Researcher: The site offers exposed strand edges, with backbone groups in need of hydrogen bonds and greasy side chains lying among polar ones. How does a minibinder satisfy both? Our target is an FeS cluster biogenesis domain-containing protein from unclassified Bacillota.

Target sequence: MRITDNAKIVLQKVMLENERDCLWVGLQETCCGTSISVALAIAAEDDKVIEINGVPVIMQLEAVERADSIEIDEKDGQLFFNDTQAADCANCSH

Starting binder: QSLKDFDILFWAENIDGERMNAVALRRGNYQATFYYKEDASIEDVFNLARDALERAGEREPVFAGFSEEDIRRIAKVAKYIRFVRR

Here is the predicted structure of the unmutated complex.
Amino acid sequence: MRITDNAKIVLQKVMLENERDCLWVGLQETCCGTSISVALAIAAEDDKVIEINGVPVIMQLEAVERADSIEIDEKDGQLFFNDTQAADCANCSH
Amino acid sequence: QSLKDFDILFWAENIDGERMNAVALRRGNYQATFYYKEDASIEDVFNLARDALERAGEREPVFAGFSEEDIRRIAKVAKYIRFVRR
């Protein structure tokens, strides 16, 4: 996972405004398979916190390989999670 | 309820042939999820979140009683985040 300097600035602002201290990265099961999921989180004492460009991150073990294709960038004050390996999938019913 | 007690999760998925963004509030085993289109306004996301949390709170008290300010904060965070395919 890569985080640009401009994305870091926005992430730090958003975490502070929402009283969170780290970014959580994991997998979310969808009807078409798994997707990268992100959360604003508060690290517990037993969490393994890594730093990516100075941003504290808790990464679900299952997400580590998938996260290698993710770049977090910034444009016009928004965070962009660029995913080079996102799969297209067929429609799913609810 | 205080937003501090919840994880706020974001992801994207396809639902009925349409790319949707998802937001969930999670606390332990409790999760309330709502979906919105990428082009939704902040006000649209706020209304969706309020309605979803109201319905969840009728069944599960942990989701009851969020202030409008907390619900608007969820919507603002949701609009900060974009999931982009390449």
């Amino acid at each position: 996972m890569r985080i640009t300097d401009n994305a870091k600035i926005v992430l730090q602002k958003v975490m502070l405004e929402n009283e969170r201290d780290c970014l959580w990265v994991g997998l979310q099961e969808t009807c078409c398979g798994t997707s990268i999921s992100v959360a604003l989180a508060i690290a517990a004492e037993d969490d393994k916190v890594i730093e990516i460009n100075g941003v504290p991150v808790i990464m679900q073990l299952e997400a580590v390989e998938r996260a290698d294709s993710i770049e977090i960038d910034e444009k016009d004050g928004q965070l962009f999670f660029n995913d080079t390996q996102a799969a297209d999938c067929a429609n799913c019913s609810h | 309820q205080s937003l501090k007690d919840f994880d706020i999760l974001f992801w994207a998925e396809n639902i009925d042939g349409e790319r949707m963004n998802a937001v969930a509030l999670r606390r332990g085993n409790y999760q309330a999820t709502f979906y919105y289109k990428e082009d939704a306004s902040i006000e649209d996301v706020f209304n969706l979140a309020r309605d979803a949390l109201e319905r969840a709170g009728e069944r599960e008290p942990v989701f009851a009683g969020f202030s409008e300010e907390d619900i608007r904060r969820i919507a603002k965070v949701a609009k900060y985040i974009r999931f982009v395919r390449r």

Modeller: The structures and effects we discuss are computed, not measured, and real binding may differ. Each mutant is compared with the parent, the best design so far.

Researcher: Take D to A at position 16 and I to Y at position 81. Binder D16 makes a backbone hydrogen bond with target C92, and strand residue I81 packs against target F81.

Modeller: The pair is predicted to weaken binding. A16 loses that bond. Y81 adds contact with target L79, but binder F10 slips off target V38, so the larger ring may disturb the fit.

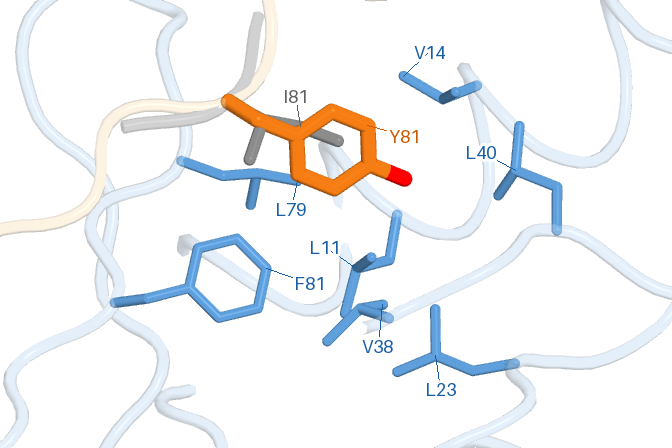
I to Y at position 81 near target L79 and F81, with the old side chain gray, the new one orange and target residues blue. Throughout, dashed lines are the polar contacts of just the one model drawn; the text counts only contacts that most of the models share.

Researcher: What about D to G at that same loop position, 16, with Q to R at position 31, a strand site without steady target contact?

Modeller: This mutant is predicted to strengthen binding and becomes the parent. G16 keeps the bond to target C92, and R31 hydrogen-bonds to target Q28. Either glycine's flexibility or arginine's reach could be responsible.

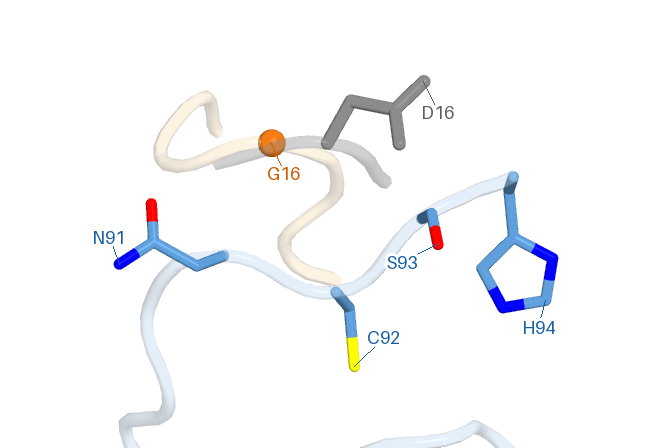
D to G at position 16 near target C92 and H94.

Researcher: Y to N at position 35 and K to V at position 79? Binder Y35 grazes target H94, while the backbone of helix residue K79 bonds to target Q78.

Modeller: Predicted binding weakens sharply. N35 has no steady contact, and V79 loses the bond. Valine suits helices poorly, which might contribute.

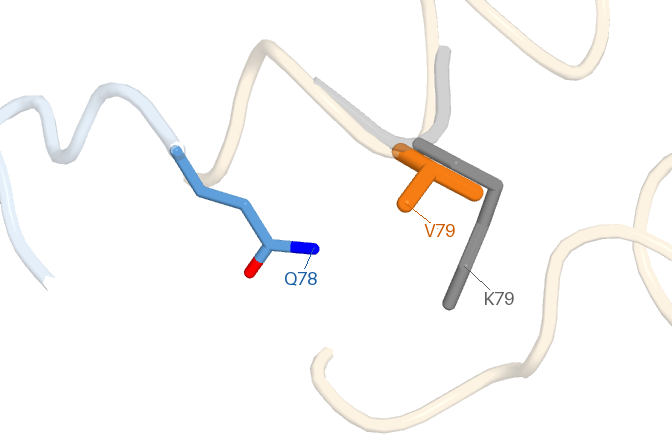
K to V at position 79 beside target Q78.

Researcher: Binder F83, in the terminal strand, packs against target F81. How does F to P at position 83 fare?

Modeller: It is predicted to weaken binding greatly. Proline still touches target F81, but neighboring binder V84 loses its backbone bond to target D83. Removing the aromatic ring and constraining the strand could both hurt.

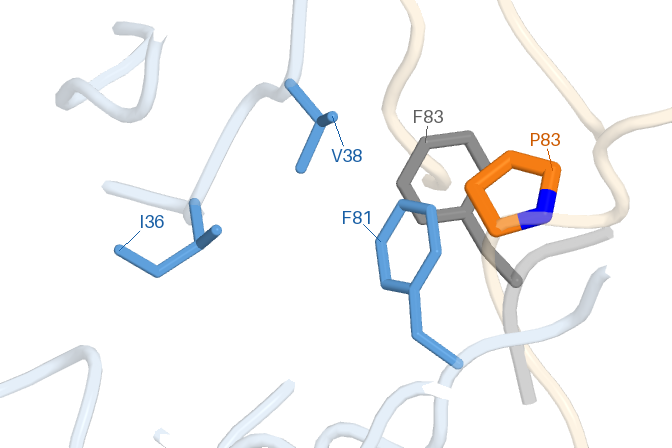
F to P at position 83 near target V38 and F81.

Researcher: Consider F to I at position 10 and K to H at position 76. Binder F10 packs on target V38 and pairs with its backbone; helix residue K76 brushes target E17.

Modeller: Binding is predicted to weaken severely. The mutant has no reliable placement on the target, so contacts cannot explain why.

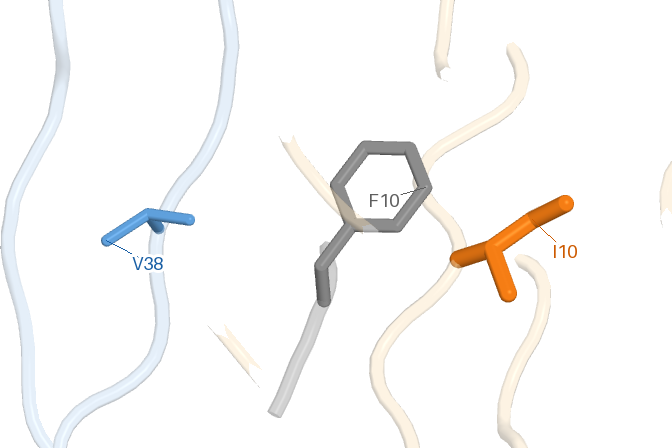
F to I at position 10 beside target V38, with the mutant laid onto the parent's pose.

Researcher: And W to Y at position 11 with K to L at position 79? Binder W11 lies against target Q28 and S37, and K79 has its bond to target Q78.

Modeller: These are predicted to weaken binding considerably. Y11 keeps both contacts and adds target T30, but L79 loses the bond. Leucine suits helices, so losing lysine may matter more than helix preference, although the smaller ring at 11 could also contribute.

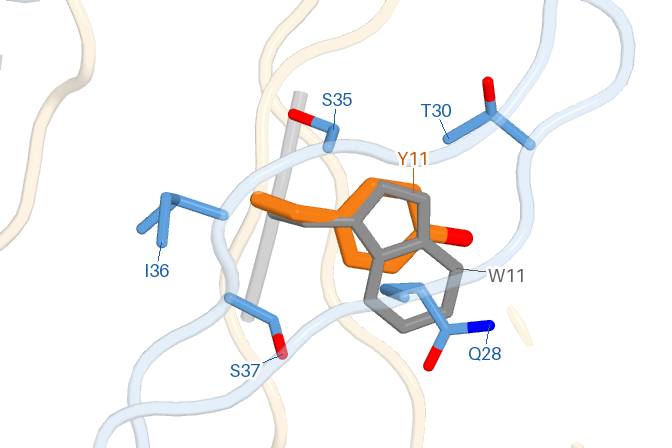
W to Y at position 11 near target Q28, T30 and S37.

Researcher: V to A at position 77 and V to A at position 84? Binder V77 skims target N18 and L40. V84 packs on target F80 and pairs with the backbone of target F81 and D83.

Modeller: Weaker binding is predicted. A77 only grazes target N18. A84 still touches target F80, but both it and binder R86 lose their bonds to target D83. Alanine favors strands less than valine, so the end may fray.

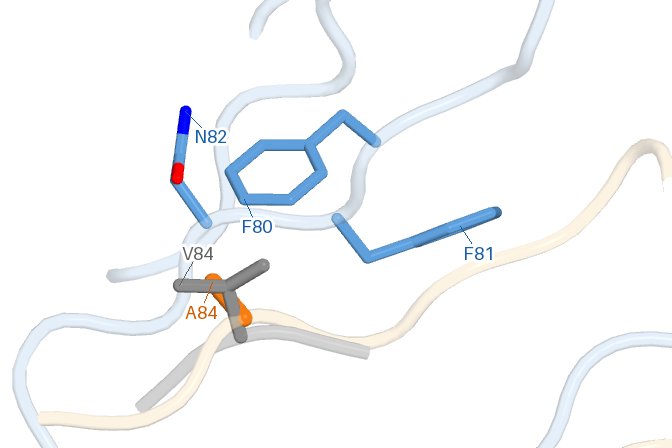
V to A at position 84 near target F80 and N82.

Researcher: Binder L9, on the first strand, rests against target W24. What does L to K at position 9 do?

Modeller: It is predicted to weaken binding. K9 keeps that contact and hydrogen-bonds to target Q28, while binder R86 loses its bond to target D83. The new bond may not repay putting a charge on a nonpolar surface.

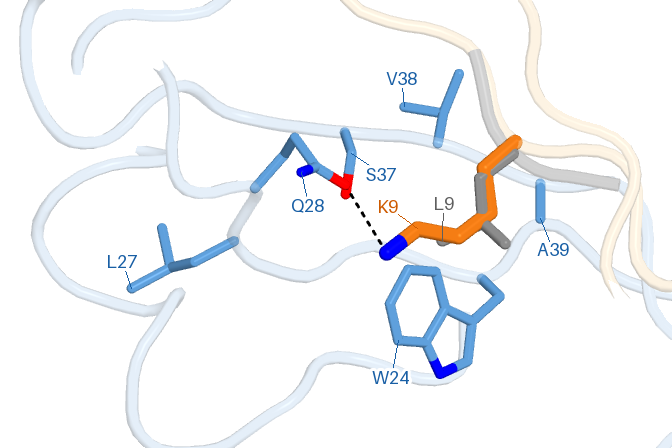
L to K at position 9 near target W24 and Q28.

Researcher: Suppose the ring against target F81 changes through F to I at position 83.

Modeller: That is predicted to weaken binding markedly. I83 still meets target F81, yet binder R86 loses its bond to target D83. Isoleucine suits strands, so phenylalanine's size and flat shape probably matter.

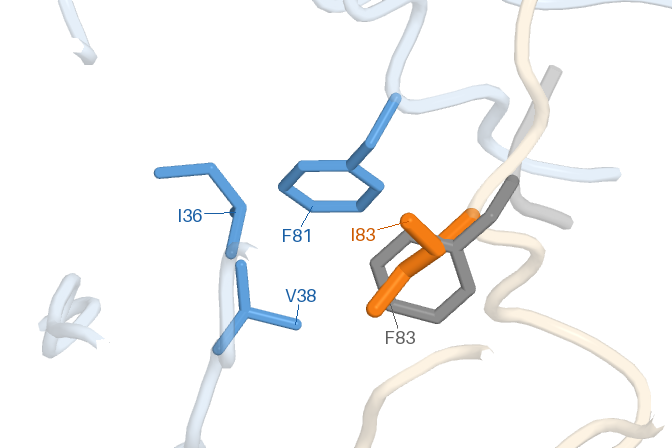
F to I at position 83 near target V38 and F81.

Researcher: W to N at position 11 and E to N at position 13? Binder W11 covers target Q28 and S37; E13 touches target T30 and bonds to H94.

Modeller: The prediction is much weaker binding. N11 hydrogen-bonds to target S35 and the I36 backbone, while N13 hardly reaches target T30. Small polar groups seem unable to replace the lost packing.

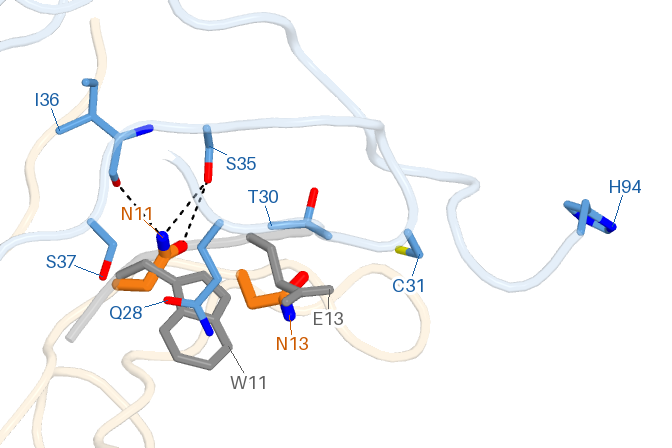
W to N at position 11 and E to N at position 13 near target Q28, T30 and S35.

Researcher: Helix residue Y80 packs against target V10 and V14 and pairs with the backbone of target L79. What of Y to L at position 80?

Modeller: It is predicted to strengthen binding, giving a new parent. L80 keeps those contacts and also packs on target L79, while binder F83 gains target V38. Leucine probably fits this aliphatic patch more snugly.

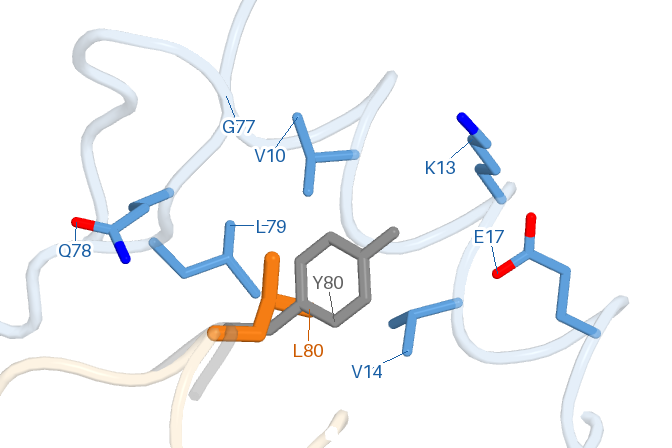
Y to L at position 80 near target V10, V14 and L79.

Researcher: Y to N at position 35 alone? Binder Y35 now has no steady target contact.

Modeller: Predicted binding is essentially unchanged, and the parent stays. N35 makes no steady contact either. That points to the mutation at 79 in the earlier pair, though the parent differed.

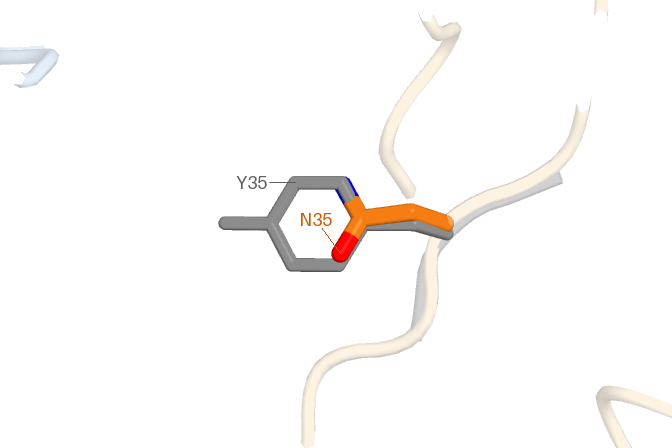
Y to N at position 35, with no target residue close enough to draw.

Researcher: F to L at position 10 with L to S at position 80? Binder F10 sits on target V38, and L80 on target V10, V14 and L79.

Modeller: Together they are predicted to weaken binding greatly. L10 retains its contacts, whereas S80 keeps only the backbone bond, presumably leaving the greasy patch uncovered.

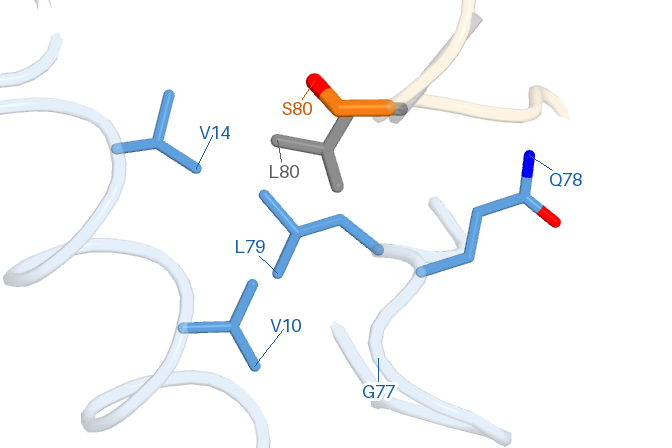
L to S at position 80 near target V10, V14 and L79.

Researcher: F to Y at position 83 and R to K at position 85? Binder F83 touches target V38 and F81. R85 packs on target A86 and D88, forming a salt bridge with the latter.

Modeller: Binding is predicted to weaken substantially. Y83 loses target V38, and K85 keeps only target A86. The added hydroxyl may fit poorly, and lysine lacks arginine's broad charged tip, but their effects cannot be separated.

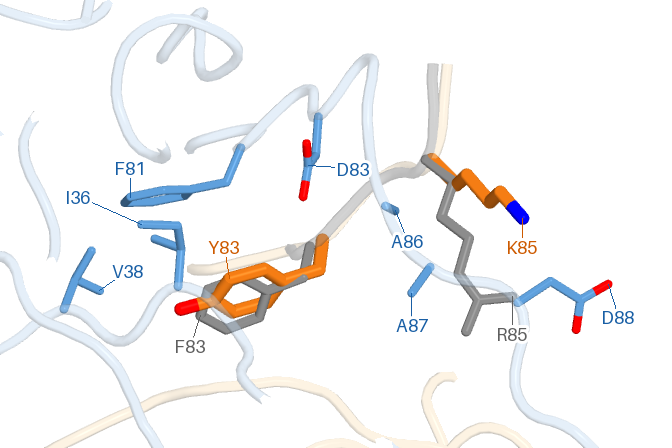
F to Y at position 83 and R to K at position 85 near target V38, F81 and D88.

Researcher: What if W to I at position 11 joins R to N at position 85, replacing the ring on target Q28 and S37 and the partner of target D88?

Modeller: This mutant is predicted to weaken binding by a wide margin. I11 keeps only target Q28, and neutral N85 cannot form the salt bridge. Either loss could be costly.

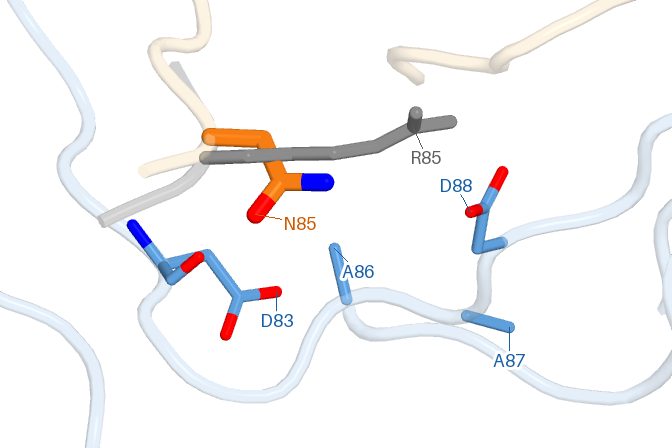
R to N at position 85 near target A86 and D88.

Researcher: And L to S at position 80 by itself, where leucine meets target V10, V14 and L79?

Modeller: It is predicted to weaken binding. The backbone bond survives but the packing goes. The drop is smaller than with position 10 also mutated, suggesting that binder F10 offers something leucine does not.

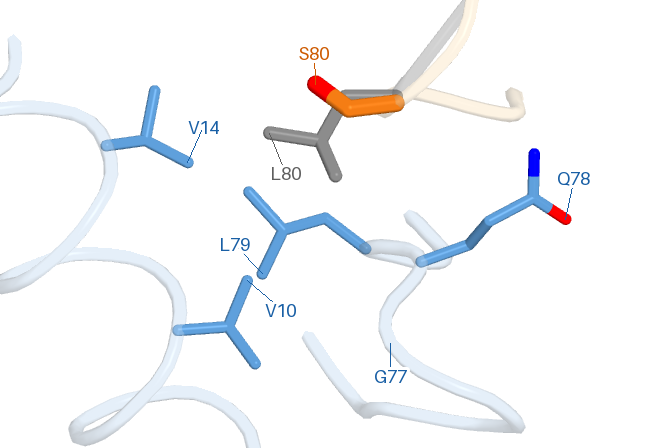
L to S at position 80 beside target V10, V14 and L79.

Researcher: E to S at position 13, which touches target T30, plus L to K at position 80, on that same patch?

Modeller: The model predicts weaker binding. S13 still touches target T30, but K80 keeps only its backbone bond. As with serine, lost nonpolar packing is the likely cause.

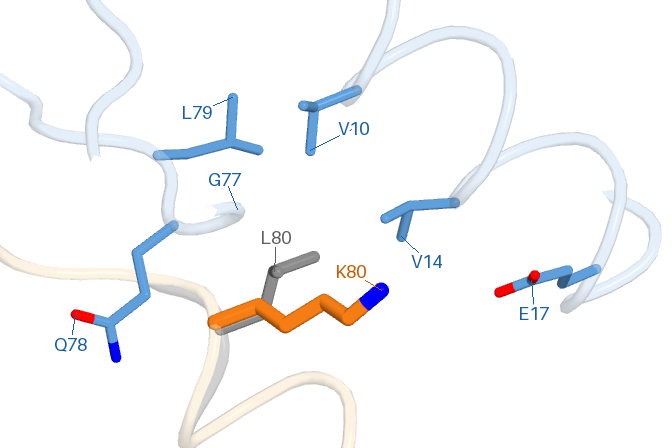
L to K at position 80 near target V10, V14 and E17.

Researcher: Strand residue N14 lightly brushes target C32, D88, C89 and C92. How about N to L at position 14?

Modeller: Binding is predicted to stay about level, so the parent stands. L14 packs on target C32 and C89, but these loop residues may be too mobile to reward it.

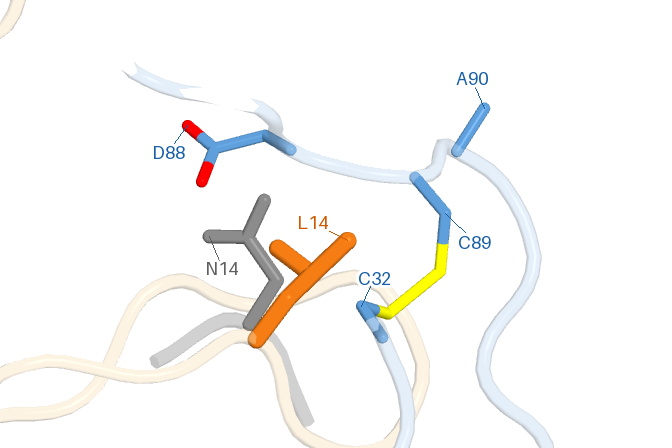
N to L at position 14 near target C32 and C89.

Researcher: L to I at position 9 and A to R at position 64? Binder L9 packs on target W24, and loop residue A64 has no steady target contact.

Modeller: The pair is predicted to strengthen binding and is carried forward. I9 only grazes target W24, S37, V38 and A39, and R64 makes no steady contact. The contacts do not explain the gain, though isoleucine may steady the strand.

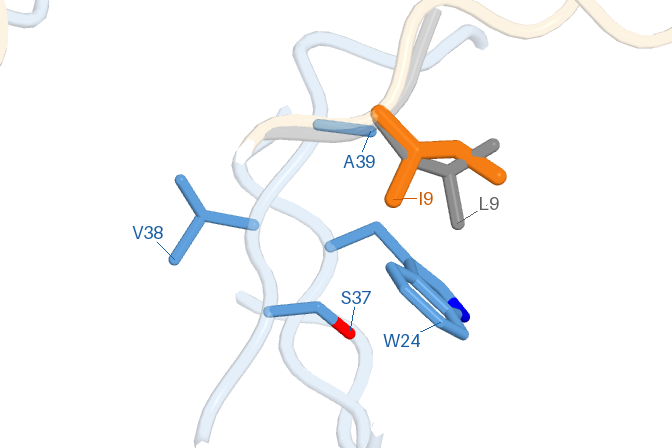
L to I at position 9 near target W24, S37, V38 and A39.

Researcher: Which design comes out best overall?

Modeller: That last mutant, carrying I9, G16, R31, R64 and L80. It is predicted to bind far more strongly than the start, with a confidently modelled interface.

Final binder: QSLKDFDIIFWAENIGGERMNAVALRRGNYRATFYYKEDASIEDVFNLARDALERAGEREPVFRGFSEEDIRRIAKVAKLIRFVRR

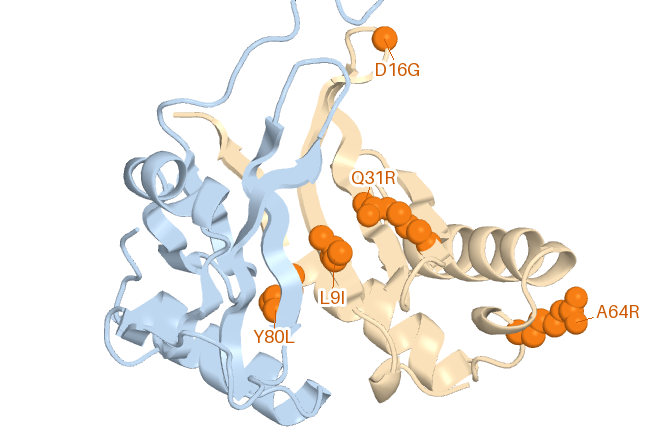
The final complex, with the target pale blue, the binder pale orange and side chains that differ from the start as orange spheres.

Researcher: So what does this target want from a binder?

Modeller: The predictions favor backbone pairing along two target stretches, S35 to V38 and L79 to D83, backed by well-fitted nonpolar side chains. On the binder, that means leucine at 80 against target V10, V14 and L79, phenylalanine at 83 against target V38 and F81, and probably phenylalanine at 10. Paired mutations give less certain support to W11, K79, V84 and R85, the salt-bridge partner of target D88. Binder positions 14 and 35 appear tolerant. The predictions argue against lysine at 9, small polar or charged residues at 80, and replacing the ring at 83, even where a mutation adds a contact.